How can one binder cover a surface where glutamates lie among methionines and aromatic rings? Charged groups need partners when they leave water, while nonpolar groups need a close fit. This is the problem that a VOC domain-containing protein poses for a nanobody.

Target sequence: MTGRVVHFEIPAEDEERARNFYNAAFGWNIQPMPEMNYNIVMTTPSDDQGMPKEPGAINGGMFRREGELKTPIITLDVEDIDAALEKVGSLGGSTVEAKMAVGDMGFAAYFRDSEGNLMGLWQTAADSGG

Starting nanobody: QVQLVESGGGLVQAGGSLRLSCAASGFLFGVWRMEWYRQAPGKEREGVAAINTDGHGTRYADSVKGRFTISRDNAKNTVYLQMNSLKPEDTAVYYCNVARVAAYGGIAEYWGQGTQVTVSA

Computed backbone of the complex, before any changes:
Amino acid sequence: MTGRVVHFEIPAEDEERARNFYNAAFGWNIQPMPEMNYNIVMTTPSDDQGMPKEPGAINGGMFRREGELKTPIITLDVEDIDAALEKVGSLGGSTVEAKMAVGDMGFAAYFRDSEGNLMGLWQTAADSGG
Amino acid sequence: QVQLVESGGGLVQAGGSLRLSCAASGFLFGVWRMEWYRQAPGKEREGVAAINTDGHGTRYADSVKGRFTISRDNAKNTVYLQMNSLKPEDTAVYYCNVARVAAYGGIAEYWGQGTQVTVSA
């Protein structure tokens, strides 16, 4: 059973200003990736793989505000992104970005819910054992 | 399905100009870093120009700086490469590439099919 919130993404008009804001206000550790126009956001002490050490804590990302990317995006963990997107469609939502491979880590997608909110999906890569 | 389609290639005389287009669909165009690459016969593929999501951050290979300009129009889901003062050395297949960071810092990436540019002496 999945559907848990596992990641978030924050839009920013000025990424440097936003990085400084969250670091000063809440102690977030934000690592910029300028060639990709993205920032990796660690909200709490994390292990070597970027996973929060504290139960219930969630890490995220930050990108430049553009077009419809005006609000935070919540990302949900699912077992099968294609199945989730079909279900989203049958329930009044729509696909924005279909399933995409993310290195060897897993897959991501984006959808709009029935209210028009932009949301993310994550599917962890399957065990390679057969 | 993510699709990238390059166009605007062709045969041109040295000193001429061409404008390449890469039309994109199937993703949120504004969050993707967009790049042009090229591959000449018998050579490795090389980066030519890159543009960040807001259109202000640009990078160019030294061999094309001052002659080529990358731009993007997020409303039209299109990235452009304006190529001026073309030289025979610019002859190559030009590819559009898009990449973004997704959850946990991983990279998602797509390539277009390429468009041929041939510059005659």
């Amino acid at each position: 059973m999945t559907g848990r919130v596992v990641h978030f993404e924050i839009p920013a008009e000025d990424e440097e200003r936003a990085r400084n804001f969250y670091n000063a206000a809440f102690g977030w550790n934000i690592q910029p990736m300028p060639e990709m126009n993205y920032n990796i956001v660690m909200t709490t002490p994390s292990d070597d793989q970027g996973m929060p050490k504290e139960p219930g804590a969630i890490n995220g990302g930050m990108f430049r505000r553009e077009g419809e990317l005006k609000t935070p995006i919540i990302t949900l963990d699912v077992e099968d992104i294609d199945a989730a997107l079909e279900k989203v469609g049958s329930l009044g939502g729509s696909t924005v970005e279909a399933k995409m491979a993310v290195g060897d880590m897993g897959f991501a997608a984006y959808f709009r819910d029935s209210e028009g909110n932009l949301m993310g999906l994550w599917q962890t890569a399957a065990d390679s054992g057969g | 399905q993510v699709q990238l389609v390059e166009s605007g290639g062709g045969l041109v005389q040295a000193g001429g100009s061409l404008r390449l287009s890469c039309a994109a669909s199937g993703f949120l165009f504004g969050v993707w870093r967009m790049e042009w690459y090229r591959q000449a016969p018998g050579k490795e593929r090389e980066g030519v120009a890159a543009i960040n999501t807001d259109g202000h951050g640009t990078r160019y290979a030294d061999s094309v700086k001052g002659r080529f300009t990358i731009s993007r129009d997020n409303a039209k889901n299109t990235v452009y490469l304006q190529m001026n003062s073309l030289k025979p050395e610019d002859t190559a297949v030009y590819y559009c590439n898009v990449a973004r960071v997704a959850a946990y810092g991983g990279i998602a990436e797509y390539w277009g099919q390429g468009t041929q540019v041939t510059v005659s002496a």

Numbering is sequential along each chain, and all substitutions are in the nanobody. Effects on binding are judged from predicted complexes, so both structures and outcomes are computed rather than measured. The starting design is the first lead.

## Trial 1: CDR1 and CDR2

Claim: the F27L, N52D, D54S variant binds better than the current lead. Agree or disagree?

Agree, it is predicted to bind better, and becomes the current lead. L27 still rests against target E97, and D52 against target N37. S54 stays beside target R64 but gives up the aspartate's salt bridge. That bridge appears dispensable, though the contacts do not explain the gain.

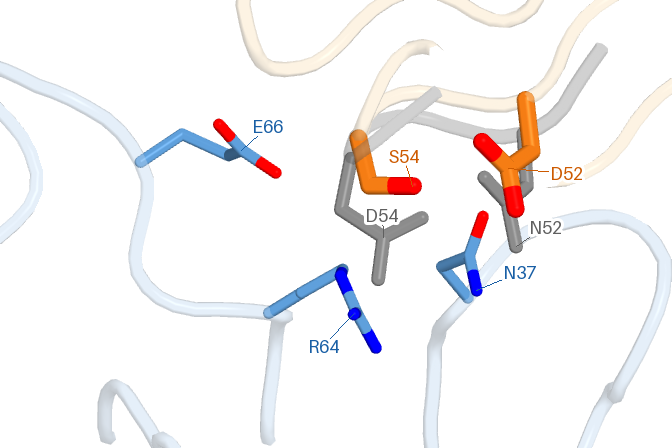
D54S and N52D near target N37, R64 and E66, with old side chains gray, new ones orange and target residues blue. These views use one predicted model apiece and draw its polar contacts as dashes; the text counts only contacts that most of the models share.

## Trial 2: CDR1 and CDR3

Do L27F, A102L and Y104F weaken the interaction?

Yes, the modelled interaction weakens. F27 keeps the contact with target E97, and L102 reaches beyond target V102 to M100 and Y110. F104 retains its packing but loses the backbone hydrogen bond to target H7. Binder R100 also loses its salt bridge to target E9, and binder A108 leaves target M100. The larger leucine may displace the loop.

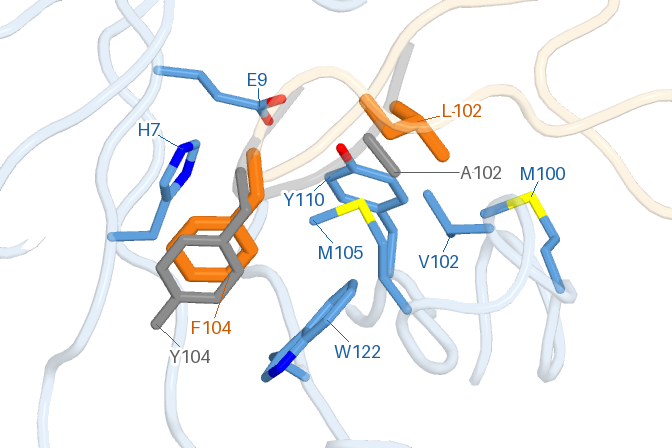
Y104F and A102L near target H7, M100, V102 and W122.

## Trial 3: A leucine, a valine and a tyrosine

Is a colleague right that the L27F, V101Y, Y104P variant binds more poorly?

Yes, it is predicted to bind far more poorly, with no reliable placement on the target. In the current lead, V101 nestles against target M33, M36 and Y38, where a ring may not fit. Proline at 104 removes the aromatic side chain that meets target H7, M105 and W122.

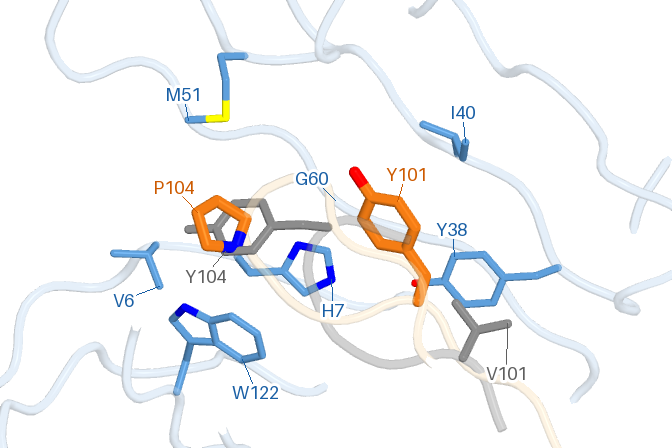
V101Y and Y104P near target H7, Y38 and W122.

## Trial 4: Two hydroxyls

Do A103S and Y110F disrupt association?

No, predicted association is essentially unaffected, and the current lead stays. S103 touches target H7 and W122 as alanine does, while F110 keeps the ring against target M100. Binder Y104 gains a hydrogen bond to the backbone of target V6, with no evident net benefit.

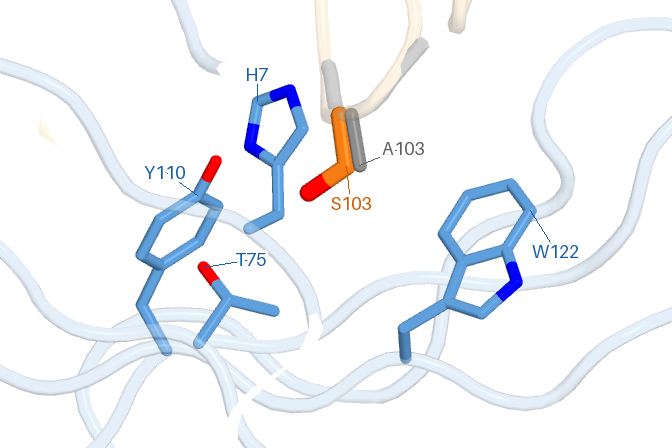
A103S near target H7, T75 and W122.

## Trial 5: Along CDR3

Is the A103L, Y104F, A108K variant predicted to be the better binder?

No, it is predicted to be far worse, and its orientation is uncertain. Leucine adds bulk where A103 meets target H7 and W122, and position 104 loses its hydroxyl. Lysine puts a charge where A108 touches nonpolar target M100. Any of these could be responsible.

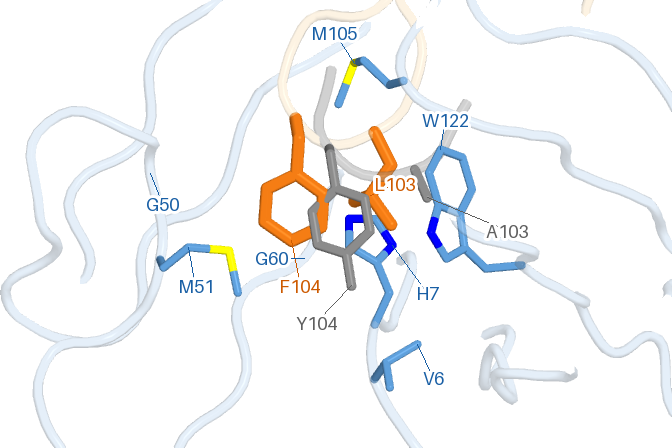
Y104F and A103L, laid onto the earlier design's pose, near target H7, M105 and W122.

## Trial 6: Rearranging tyrosines

Claim: R100Y, Y104I and G106Y improve on the current lead. Agree or disagree?

Disagree; predicted binding is far worse, and no convincing complex forms. Tyrosine cannot replace R100's salt bridges to target E9 and E97. Isoleucine removes the ring beside target W122, and position 106 grows where glycine only grazes target V102 and M105.

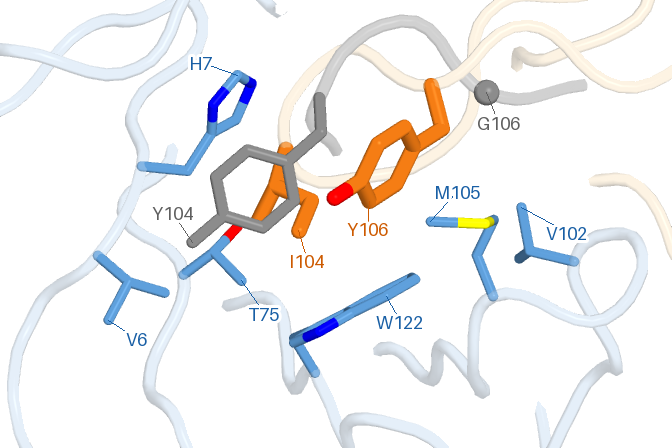
Y104I and G106Y near target H7, V102, M105 and W122.

## Trial 7: Three charges

Do G30R, S54D and A108K weaken the interaction?

Yes, greatly in the prediction, which finds no dependable arrangement. G30, in CDR1, lies near target E66 and L69, so arginine might seem complementary. The starting design already accommodates D54 beside target R64. Suspicion therefore falls on the other two, particularly A108K, shared with trial 5.

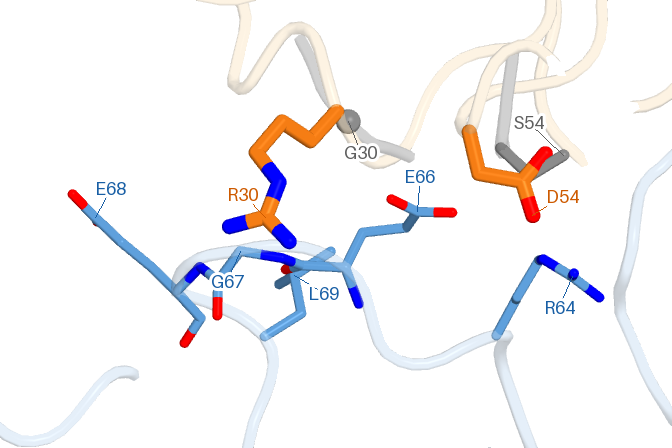
G30R and S54D, laid onto the earlier design's pose, near target R64, E66 and L69.

## Trial 8: Both sides of CDR3

Does the R100D, I107L, Y110R variant bind more poorly, as a colleague suspects?

Yes, far more poorly by prediction, with its position unresolved. Aspartate at 100 would face target E9 and E97, probably turning attraction into repulsion. Arginine replaces the ring lying on target M100. Reshaping I107, beside target M36, is chemically the mildest change.

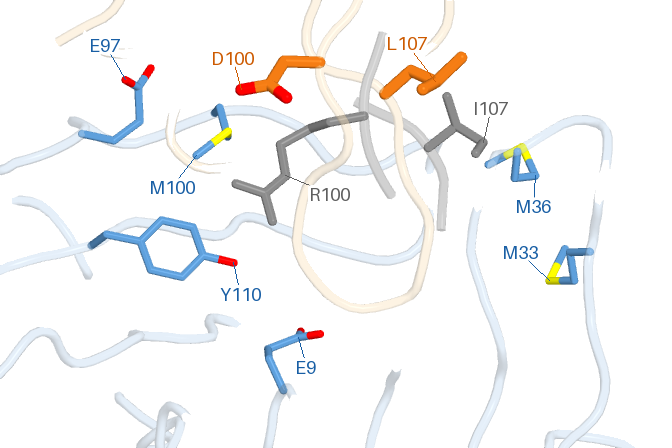
R100D and I107L near target E9, M36 and E97.

## Trial 9: CDR2 and CDR3

Do D52E, A99I and G106D disrupt association?

Yes, modelled association is severely disrupted, leaving no trustworthy structure. Glutamate lengthens the side chain against target N37. A99 only brushes target M36, and G106 target V102 and M105, but light contact need not mean spare room.

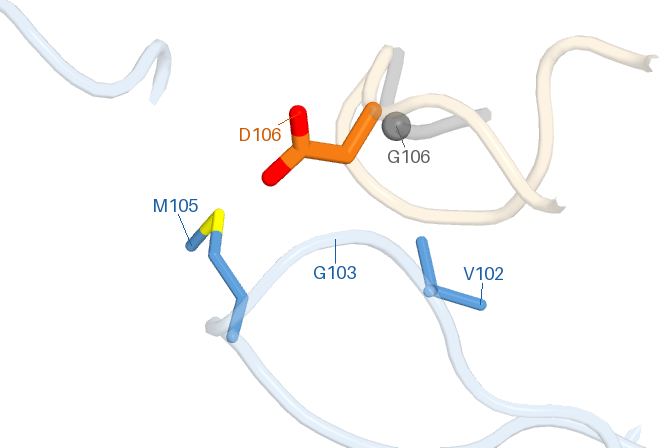
G106D near target V102, G103 and M105.

## Trial 10: A valine and a glycine

Is the V101L, G106T variant predicted to bind better?

No, far worse, and it cannot be placed with confidence. Leucine may crowd target M33, M36 and Y38. Threonine may deny position 106 a backbone shape that glycine allows, which would also fit trials 6 and 9, although none isolates that position.

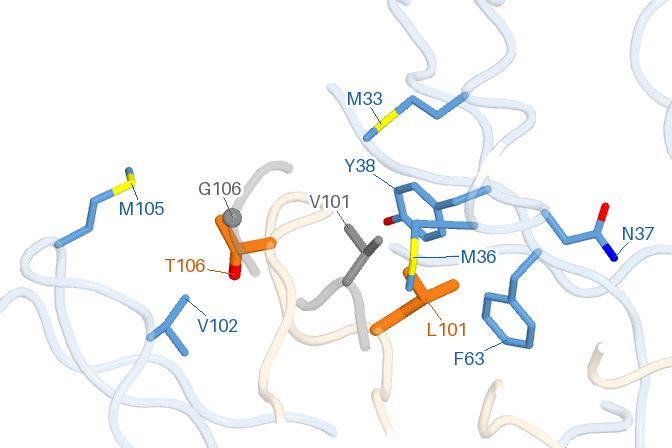
V101L and G106T near target M33, M36, Y38 and V102.

## Trial 11: The CDR3 tip

Claim: the V101F, A103L, Y104F variant is the better binder. Agree or disagree?

Disagree; it is predicted to bind far worse. F101 keeps valine's partners, L103 adds target T75, and binder R33 packs against target E35. F104 shifts toward target V6 and M51, however, losing both packing and hydrogen bonding with H7. The added bulk may unseat the tip.

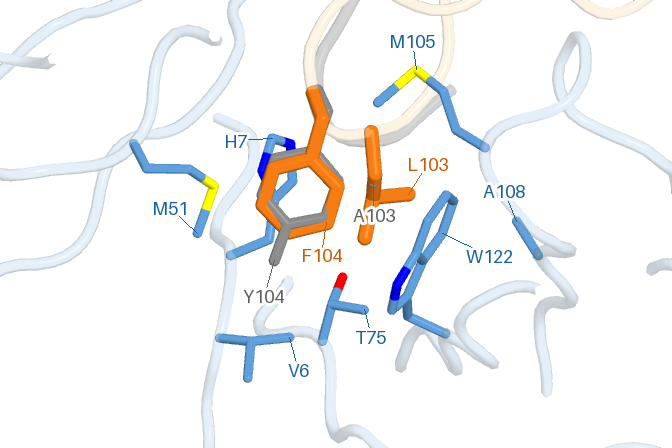
Y104F and A103L near target V6, H7, M51, T75 and W122.

## Trial 12: Proline and leucine

Do A103P and I107L weaken the interaction?

No, the predicted interaction tightens, and both enter the current lead. P103 keeps target H7 and W122. L107 leaves target M36 but retains its backbone hydrogen bond with target G103. Binder R100 gains packing on target M100, and binder Y104 bonds to target V6's backbone, while binder R33 loses its bond to target E35's backbone. Compact proline may steady the loop, though its effect is not separated from leucine's.

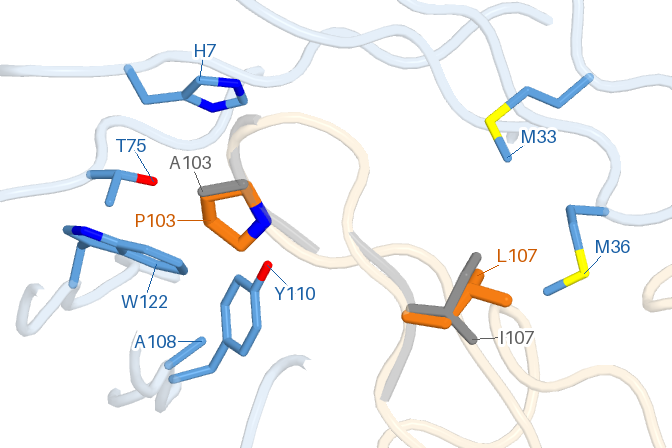
A103P and I107L near target H7, M36 and W122.

## Trial 13: All three loops

Is a colleague right that G30Q, A50L and Y110F make binding poorer?

No, predicted binding is stronger, and this variant becomes the current lead. Q30 settles against target L69, and L50 reaches target E35, where alanine has no steady contact. F110 stays on target M100, and binder P103 gains target T75. Since Y110F appears in the neutral trial 4, the new packing at 30 and 50 is the likelier explanation.

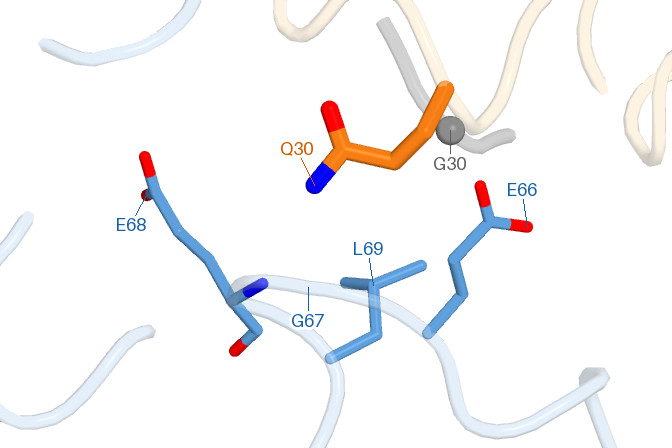
G30Q near target E66, E68 and L69.

## Trial 14: Two rings

Do L28Y and A102F disrupt association?

Yes, severely in the model, which yields no credible binding mode. L28 fits against target V96, E97 and L118, with a backbone hydrogen bond to E97, while A102 meets target V102. Either ring may be too large, and crowding at 102 would agree with trial 2.

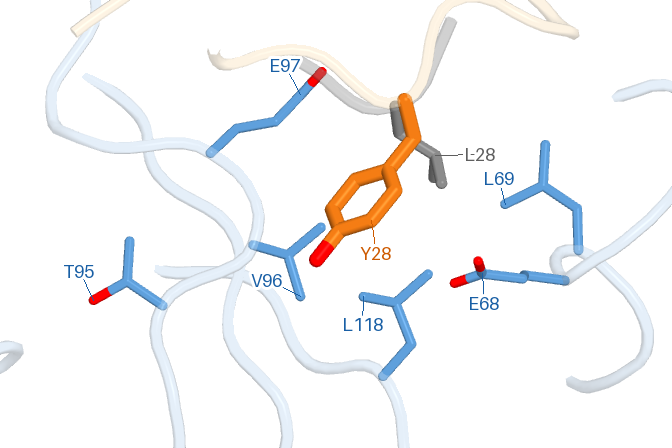
L28Y, laid onto the earlier design's pose, near target V96, E97 and L118.

## Trial 15: Redistributing charge

Is the Q30E, D52K, R100M variant predicted to be better?

No, far worse, with no secure placement. Methionine cannot reproduce R100's salt bridge to target E97 or hydrogen bond to target Y110. E30 brings negative charge near target L69 and E66, while K52 reverses the charge beside target N37.

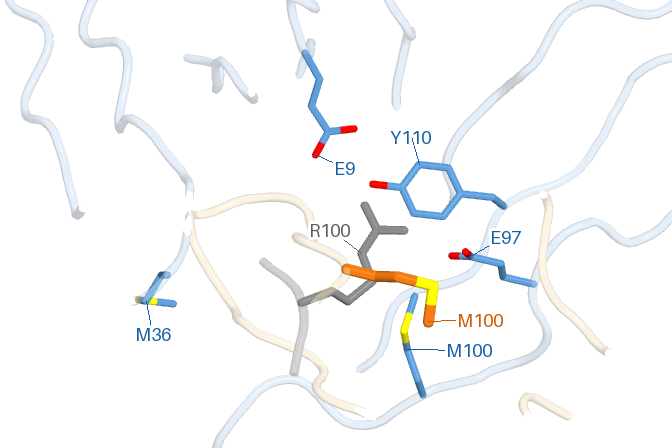
R100M near target E9, E97, M100 and Y110.

## What the target asks for

The best design comes from trial 13 and is predicted to bind far better than the start. It carries F27L, G30Q, A50L, N52D, D54S, A103P, I107L and Y110F.

Final sequence: QVQLVESGGGLVQAGGSLRLSCAASGLLFQVWRMEWYRQAPGKEREGVALIDTSGHGTRYADSVKGRFTISRDNAKNTVYLQMNSLKPEDTAVYYCNVARVAPYGGLAEFWGQGTQVTVSA

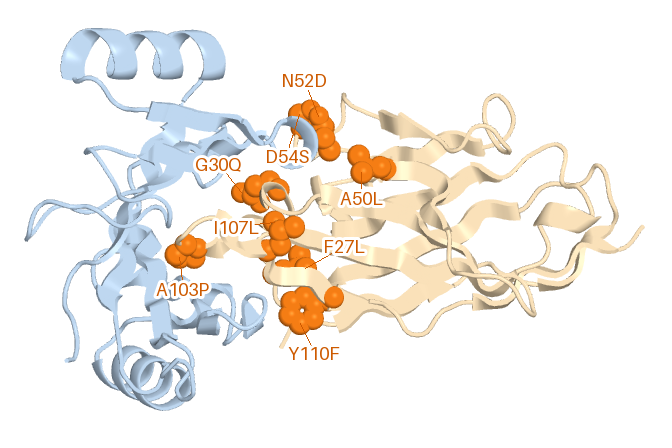
The final complex, with the target pale blue, the binder pale orange and side chains that differ from the start as orange spheres.

The predictions favor a compact CDR3 with two anchors: binder R100 paired with target E97, and binder Y104 against target H7, M105 and W122. Around them, they favor valine at 101, alanine at 102 and 108, proline at 103, glycine at 106 and an aromatic ring at 110.

Elsewhere, the favored design keeps L28 on the target's V96 and L118 patch, W32 on target E97 and M100, and R59 paired with target E35. Q30 and L50 extend the packing.

The predictions discourage extra bulk at the CDR3 tip, replacing R100, Y104 or G106, and lysine at 108. Because substitutions come in groups, each preference for a single position remains an inference.